Q: The target is a DUF1667 domain-containing protein from Eubacteriales, possibly just one domain of it.

Target sequence: MSGLNTSLTCILCPMSCVLELTVEDGRVIQLSGNNCKLGPTYAEKEMINPTRTLTTTVEIEGARIARLPVKTQGEIPKSMILECIRDIGRIKVKAPIRRGEVVLENVAGTGINVIATRDLS

Starting binder sequence: GYSPLEELIKLIKEVKDNIYFALDKMIRKGKLSNEEKQILYALLNAAYDYAEEIEDQIKKSGGKISDREKKILIKKLRKLKKNIKKLKKILA

The two are predicted to dock like this:
């Protein structure tokens, strides 16, 4: 059995070059870029970036869908992302929610709030 | 503060950062557990929806952003959304 091939569109330059992925059991086992040297290097550089904004969903009651998309209002340490996801996963909110509304303060002790990224009723 | 264009570029970077976080976990970690797949799936779903909200903000920006700039930013967002869909299929 061989892995499946798929591709991502690189966004580093106007050329929009293609990154080739080989996938096995939900894991990317090979990554290369035809005519795009920056794509693989860019992915490597992003892995050393110590902070980033986190997006995820939380449970919402009384809305047209069951999950509300949210994000951290600021960058959090990469080492704290899993703890932040677990902390966010404990909350349940009630519709209606406005975009920008704080749904969790000081996620995992980071000092960063979590806000809704859309209106949902 | 940031100009309207700079603010939108920053928001688009937030979407990109979450795509590459998911990709990093899919490349460097061994077999993903079902819990890890659910976490990455939720992250990618929220990033996709956020990209849609940013696209709406760009369309409603009026004259603060030129039509050429709007077209470029929307094209970048649509490529990011396409990448999210492909990563979600890998996780499925």
């Amino acid at each position: 059995m061989s892995g499946l091939n798929t591709s991502l569109t690189c966004i580093l330059c106007p050329m929009s070059c293609v990154l080739e992925l080989t996938v096995e059991d939900g894991r990317v086992i090979q990554l290369s870029g035809n005519n795009c040297k920056l794509g693989p290097t860019y992915a490597e550089k992003e892995m050393i970036n110590p902070t980033r904004t986190l997006t995820t969903t939380v449970e919402i009651e009384g809305a047209r869908i069951a999950r509300l998309p949210v994000k951290t209002q600021g960058e959090i340490p990469k080492s704290m992302i899993l703890e932040c996801i677990r902390d966010i996963g404990r909350i349940k909110v009630k519709a209606p929610i406005r975009r920008g509304e704080v749904v969790l303060e000081n996620v995992a002790g980071t000092g960063i709030n979590v806000i809704a990224t859309r209106d949902l009723s | 503060g940031y100009s309207p264009l700079e603010e939108l570029i920053k928001l688009i970077k937030e979407v990109k950062d979450n795509i590459y976080f998911a990709l990093d976990k899919m490349i460097r970690k061994g077999k993903l557990s079902n819990e890890e797949k659910q976490i990455l799936y939720a992250l990618l779903n929220a990033a996709y929806d956020y990209a849609e909200e940013i696209e709406d903000q760009i369309k409603k920006s009026g004259g603060k952003i030129s039509d050429r700039e709007k077209k470029i930013l929307i094209k970048k967002l649509r490529k990011l959304k396409k990448n999210i869909k492909k990563l979600k299929k890998i996780l499925a």

A: All structures and binding effects discussed here are computed, and none is measured.

Q: What does the first candidate, with the binder edits I39L/A46G/E53D, do?

A: Its predicted affinity is higher, and it becomes the current lead. All three edits lie in the binder's second helix, and the pose shifts. L39 trades target I85 for L82 and R86, while binder F21 and L40 also reach L82. G46 only grazes target T55 and T56, where alanine packed. The shorter D53 keeps the salt bridge to target R118 but loses the one to R99. A closer fit around target L82 may explain the gain, though no edit is isolated.

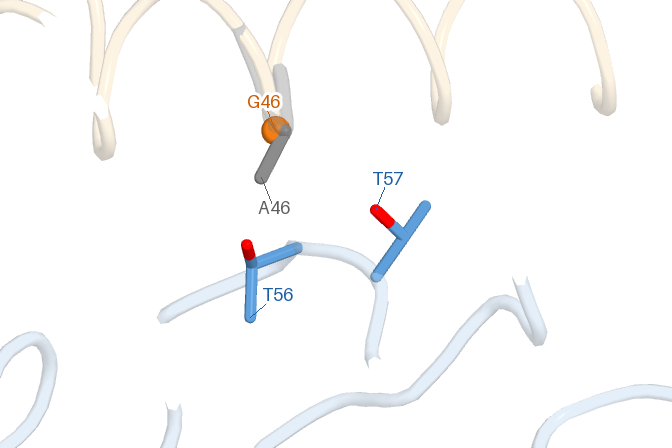
A46G beside target T56 and T57, with the old side chain gray, the new one orange and target residues blue. Dashes in these pictures mark polar contacts in a single prediction; the discussion ignores those that don't recur across predictions.

Q: With those edits carried forward, how does K25E/L43Q/N45E fare?

A: Predicted affinity is about the same, so the current lead stays. Binder Q43 keeps leucine's contact with target I85, adds L54 and makes a backbone hydrogen bond to T55. E25 and E45 merely brush the target. As the pose shifts, binder D49 loses its hydrogen bond to target T57, so gains and losses may cancel.

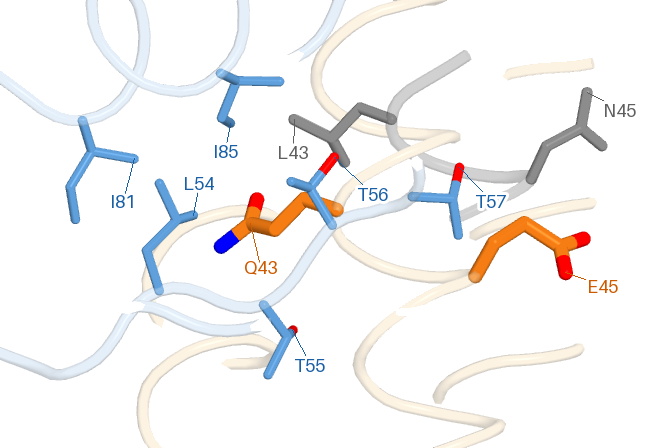
L43Q/N45E near target L54, T55, T57 and I85.

Q: What about L23V/E35R/K60R?

A: The predicted effect is neutral, and nothing is kept. Binder position 23 only skims target L8 with either side chain, and position 60 stays positive near target R118. E35R replaces a salt bridge to target R86 with like charges side by side, which suggests that bridge is dispensable.

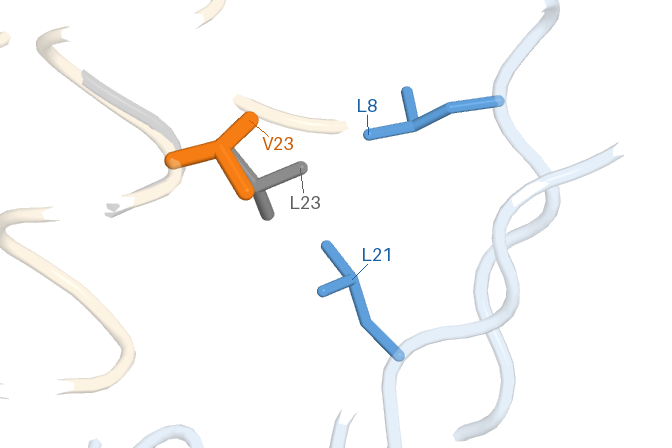
L23V beside target L8 and L21.

Q: And V15K/L39V/L40Q?

A: The predicted effect is strongly negative, with no reliable pose to inspect. In the current lead, binder L39 and L40 both rest on target L82. Shortening one and making the other polar could weaken that hydrophobic patch, while V15K brings a charge near target T55.

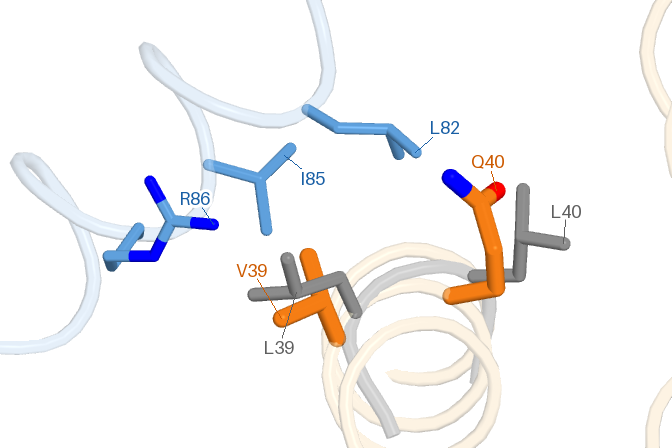
L39V/L40Q laid onto the current lead's pose, near target L82, I85 and R86.

Q: What happens with E14R/L39R/Y50W?

A: Predicted affinity is much lower, and the binder's placement is uncertain. E14R reverses a charge that paired with target K71, and L39R puts a positive charge by target R86. Binder Y50 lay against target T55, T56, P69 and V70 and hydrogen-bonded to T117, a site that may not fit tryptophan. Any of these could be responsible.

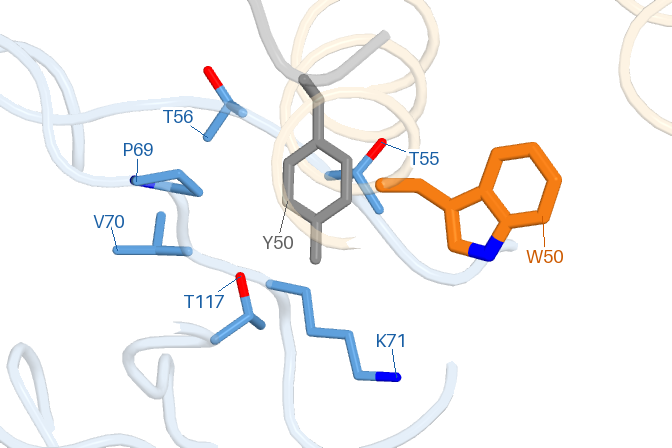
Y50W laid onto the current lead's pose, near target T55, P69 and T117.

Q: How does F21Y/L39A/D49Q compare?

A: It leaves predicted affinity roughly unchanged and is not carried forward. Binder Y21 keeps target K78 and I81 but loses L82, and A39 contacts I85 instead of L82 and R86. Q49 leaves target T57 to pack on P69 and hydrogen-bond to R118. The shifted pose adds contacts along the binder's first helix, perhaps compensating, so leucine at 39 is not indispensable.

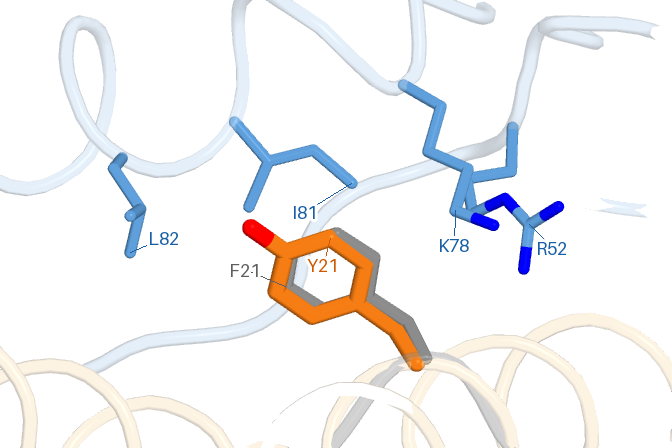
F21Y among target R52, K78, I81 and L82.

Q: What comes of Y20D/I27E/L39I?

A: Predicted affinity is lower, and the binder sits differently. Its Y20 lay against target Y42 and E46, whereas D20 finds no lasting partner, possibly because it is short and shares E46's charge. Binder position 27 has no stable contact before or after. I39 returns to target I85, giving up L82 and R86.

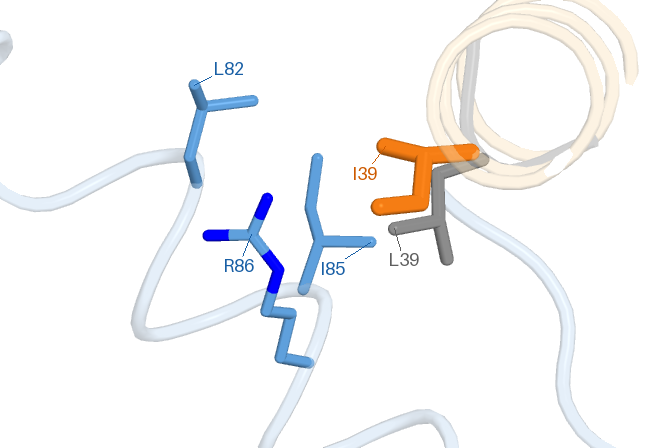
L39I beside target L82, I85 and R86.

Q: And E35R/A47I/Y50L?

A: Here the predicted effect is strongly negative, and no dependable pose emerges. E35R appeared in a neutral candidate, so suspicion falls on the other edits. Isoleucine adds branched bulk where binder A47 just reached target T55, and leucine lacks the ring and hydroxyl that Y50 used around target P69 and T117.

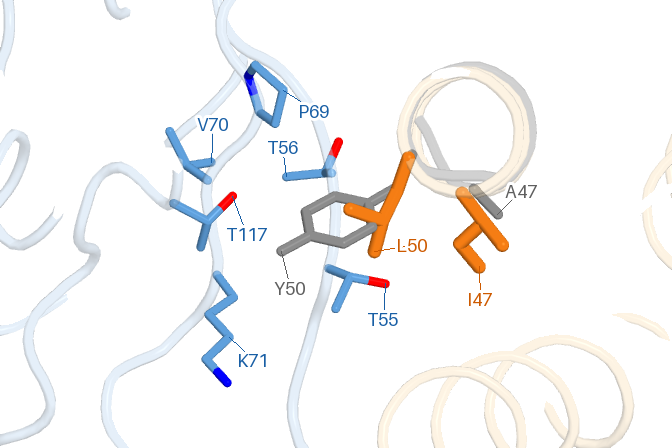
Y50L/A47I laid onto the current lead's pose, near target T55, P69 and T117.

Q: What does N18T/E35D/G46Q do?

A: It gives much lower predicted affinity, without a trustworthy pose. Binder N18 hydrogen-bonded to the backbone of target T53 and packed on L54, and threonine may be too short to do so. Q46 needs room beside target T55 to T57 that glycine did not. D35 keeps its charge but has less reach toward target R86.

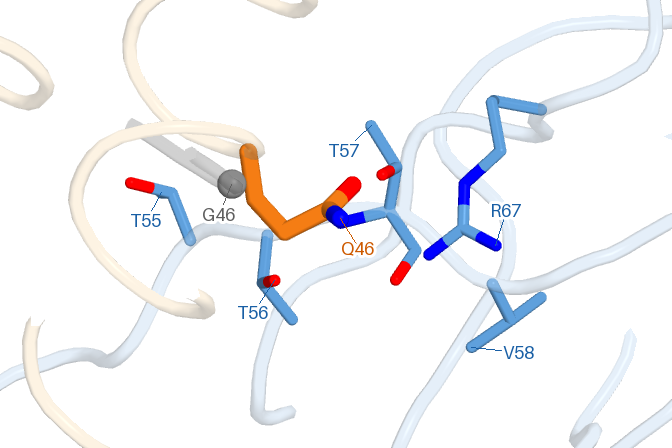
G46Q laid onto the current lead's pose, near target T55, T56 and T57.

Q: How about K13R/D17T/G46Y?

A: Predicted affinity falls sharply. Binder R13 grazes target Y42, T17 hydrogen-bonds to R52, and Y46 packs against T56, R67 and I85. However, binder E14 loses its salt bridge to target K71, and N18 loses its bond to the T53 backbone. Bulk at binder position 46 may prevent close seating, which would also fit the glutamine candidate.

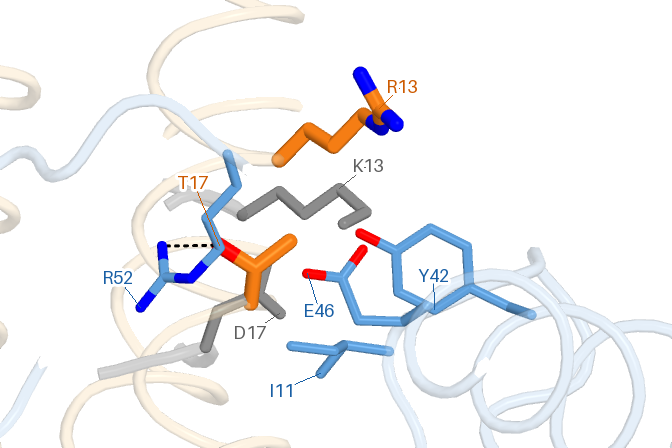
D17T/K13R near target I11, Y42, E46 and R52.

Q: What is the outcome of Y20V/F21I/L43Y?

A: The predicted effect is strongly negative, and the pose is unresolved. The binder gives up the Y20 ring, which met target Y42 and E46, and the F21 ring, which covered K78, I81 and L82. Smaller branched side chains may leave gaps there, while Y43 may crowd target I85.

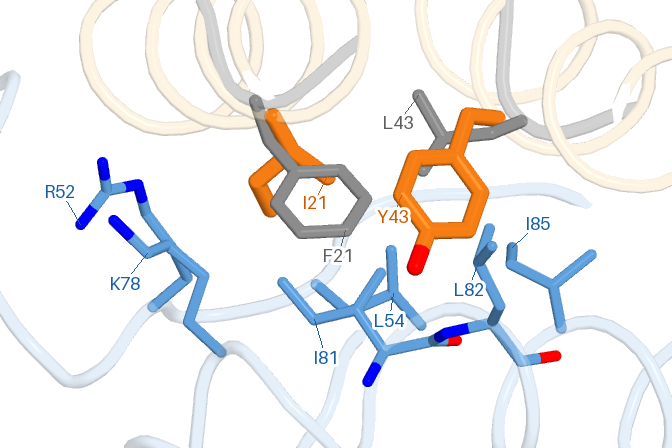
L43Y/F21I laid onto the current lead's pose, near target L54, I81, L82 and I85.

Q: And D24L/K76N/K79G?

A: Predicted affinity is far lower, with no credible pose. Binder D24 scarcely reached target M47, K76 had no regular partner, and K79 packed on target T9. These modest contacts do not explain the drop, though glycine could destabilize the binder's third helix.

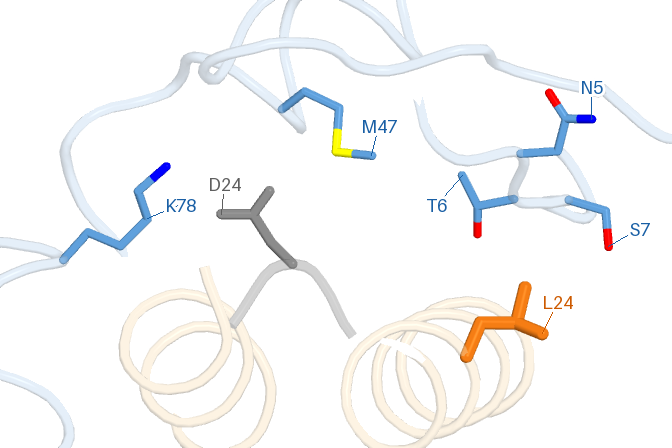
D24L laid onto the current lead's pose, near target T6, M47 and K78.

Q: What follows from D17E/I27V/L39K?

A: Much lower predicted affinity follows, in a different pose. Binder E17 loses the contact aspartate made with target R52, and V27 now brushes T56, T57 and R67. Binder K39 holds nothing steadily. As with arginine there, a positive charge probably suits neither hydrophobic target L82 nor positive R86.

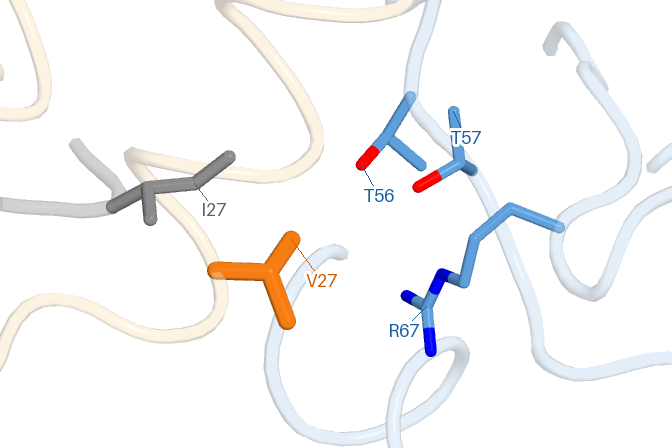
I27V beside target T56, T57 and R67.

Q: How does Y20W/R28Q/L39M fare?

A: Its predicted effect is strongly negative. Binder M39 keeps leucine's partners, target L82 and R86, and position 28 stays marginal. W20 keeps target Y42 and trades E46 for L19 and A43, while binder D17 gains a hydrogen bond to Y42. The contacts give no clear reason for the loss.

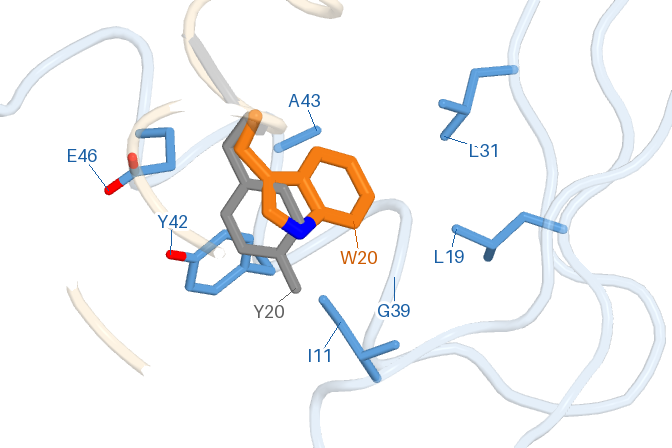
Y20W among target L19, Y42, A43 and E46.

Q: What about L43I/D49L/Y50L?

A: Predicted affinity is lower. In a shifted pose, binder I43 adds target L54 and a backbone bond to T55, and L49 swaps T57 for P69. But L50 only grazes target T55 and T117, and binder D53 loses its salt bridge to target R118. Losing tyrosine's broad ring is a plausible cause, consistent with the earlier Y50L candidate.

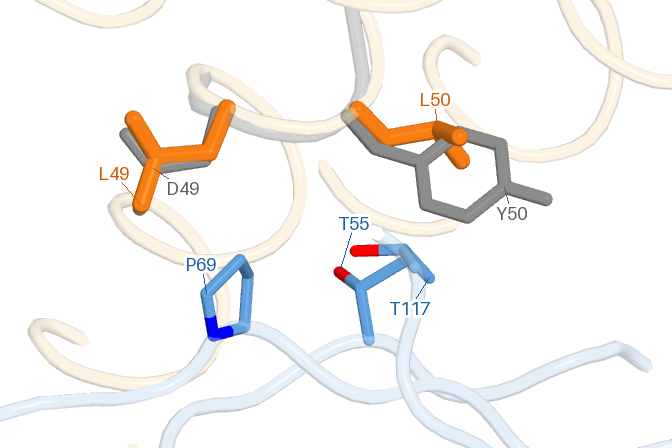
Y50L/D49L beside target T55, P69 and T117.

Q: And L43Q/N45E/D49A?

A: The predicted effect is positive, and this becomes the current lead. The pose shifts, and binder Q43 contacts target L54 and I85, with a backbone hydrogen bond to T55. E45 takes over D49's hydrogen bond to target T57, while A49 packs on P69. Binder E14, N18 and I19 gain contacts, though L40 and Y50 lose some. L43Q/N45E was neutral alongside K25E, so removing D49 may let E45 settle without a neighboring acid. The absence of K25E could also matter.

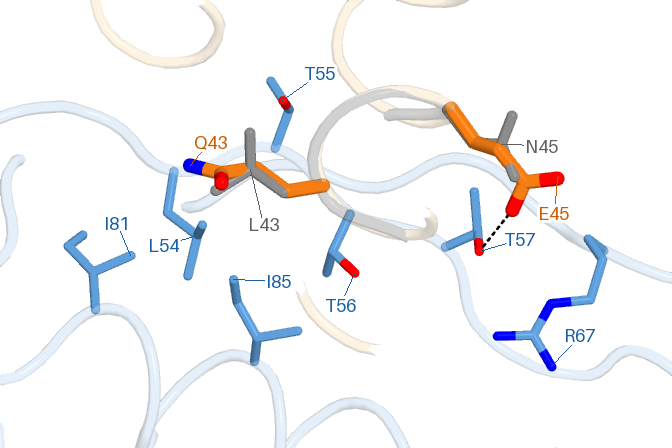
L43Q/N45E near target L54, T55, T57 and I85.

Q: Building on that, what does Q43I/Q57F/I90G do?

A: Predicted affinity drops steeply, so the current lead stays. Binder I43 keeps glutamine's contacts, and F57 loses only a faint touch on target R99. G90 gives up isoleucine's packing on target V23 and G26, perhaps releasing the end of the third helix. The pose shifts, and binder I27 loses target V28 while L39 loses L82. New salt bridges to target R118 apparently do not compensate.

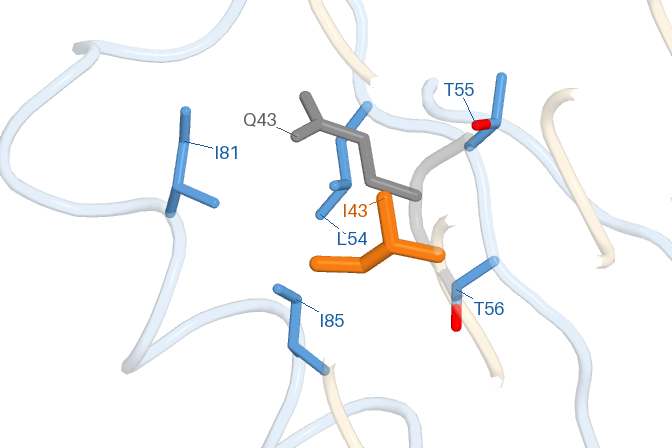
Q43I beside target L54, T55, I81 and I85.

Q: Which design is best overall?

A: It is the one carrying I39L/L43Q/N45E/A46G/D49A/E53D, with much higher predicted affinity than the start and a confidently modelled interface.

Final binder sequence: GYSPLEELIKLIKEVKDNIYFALDKMIRKGKLSNEEKQLLYAQLEGAYAYAEDIEDQIKKSGGKISDREKKILIKKLRKLKKNIKKLKKILA

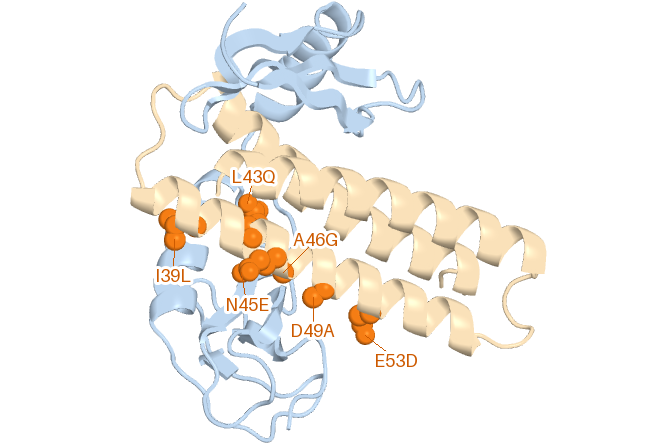
The whole final complex, with the target pale blue, the binder pale orange and side chains that differ from the start as orange spheres.

Q: What does this target want from a binder?

A: The predictions favor close contact with the target's T53 to T57 stretch, through hydrogen bonds from binder E14, N18, Q43, E45 and the A47 backbone. Small residues at binder positions 46, 47 and 49 appear to leave room for this. They also favor an aromatic ring at 21 and leucine at 39 against the target helix bearing I81, L82 and I85, with tyrosines at 20 and 50. Binder L80, L87 and I90 supply hydrophobic contacts to target I11, L8 and V23. Acids at binder 14 and 53 pair with target K71 and R99, while the one at 35 seems optional.

The predictions argue against bulk at binder position 46, positive charge at 39, replacing Y20 or Y50, and glycine at 79 or 90. Because every candidate combines edits, each of these preferences remains an inference.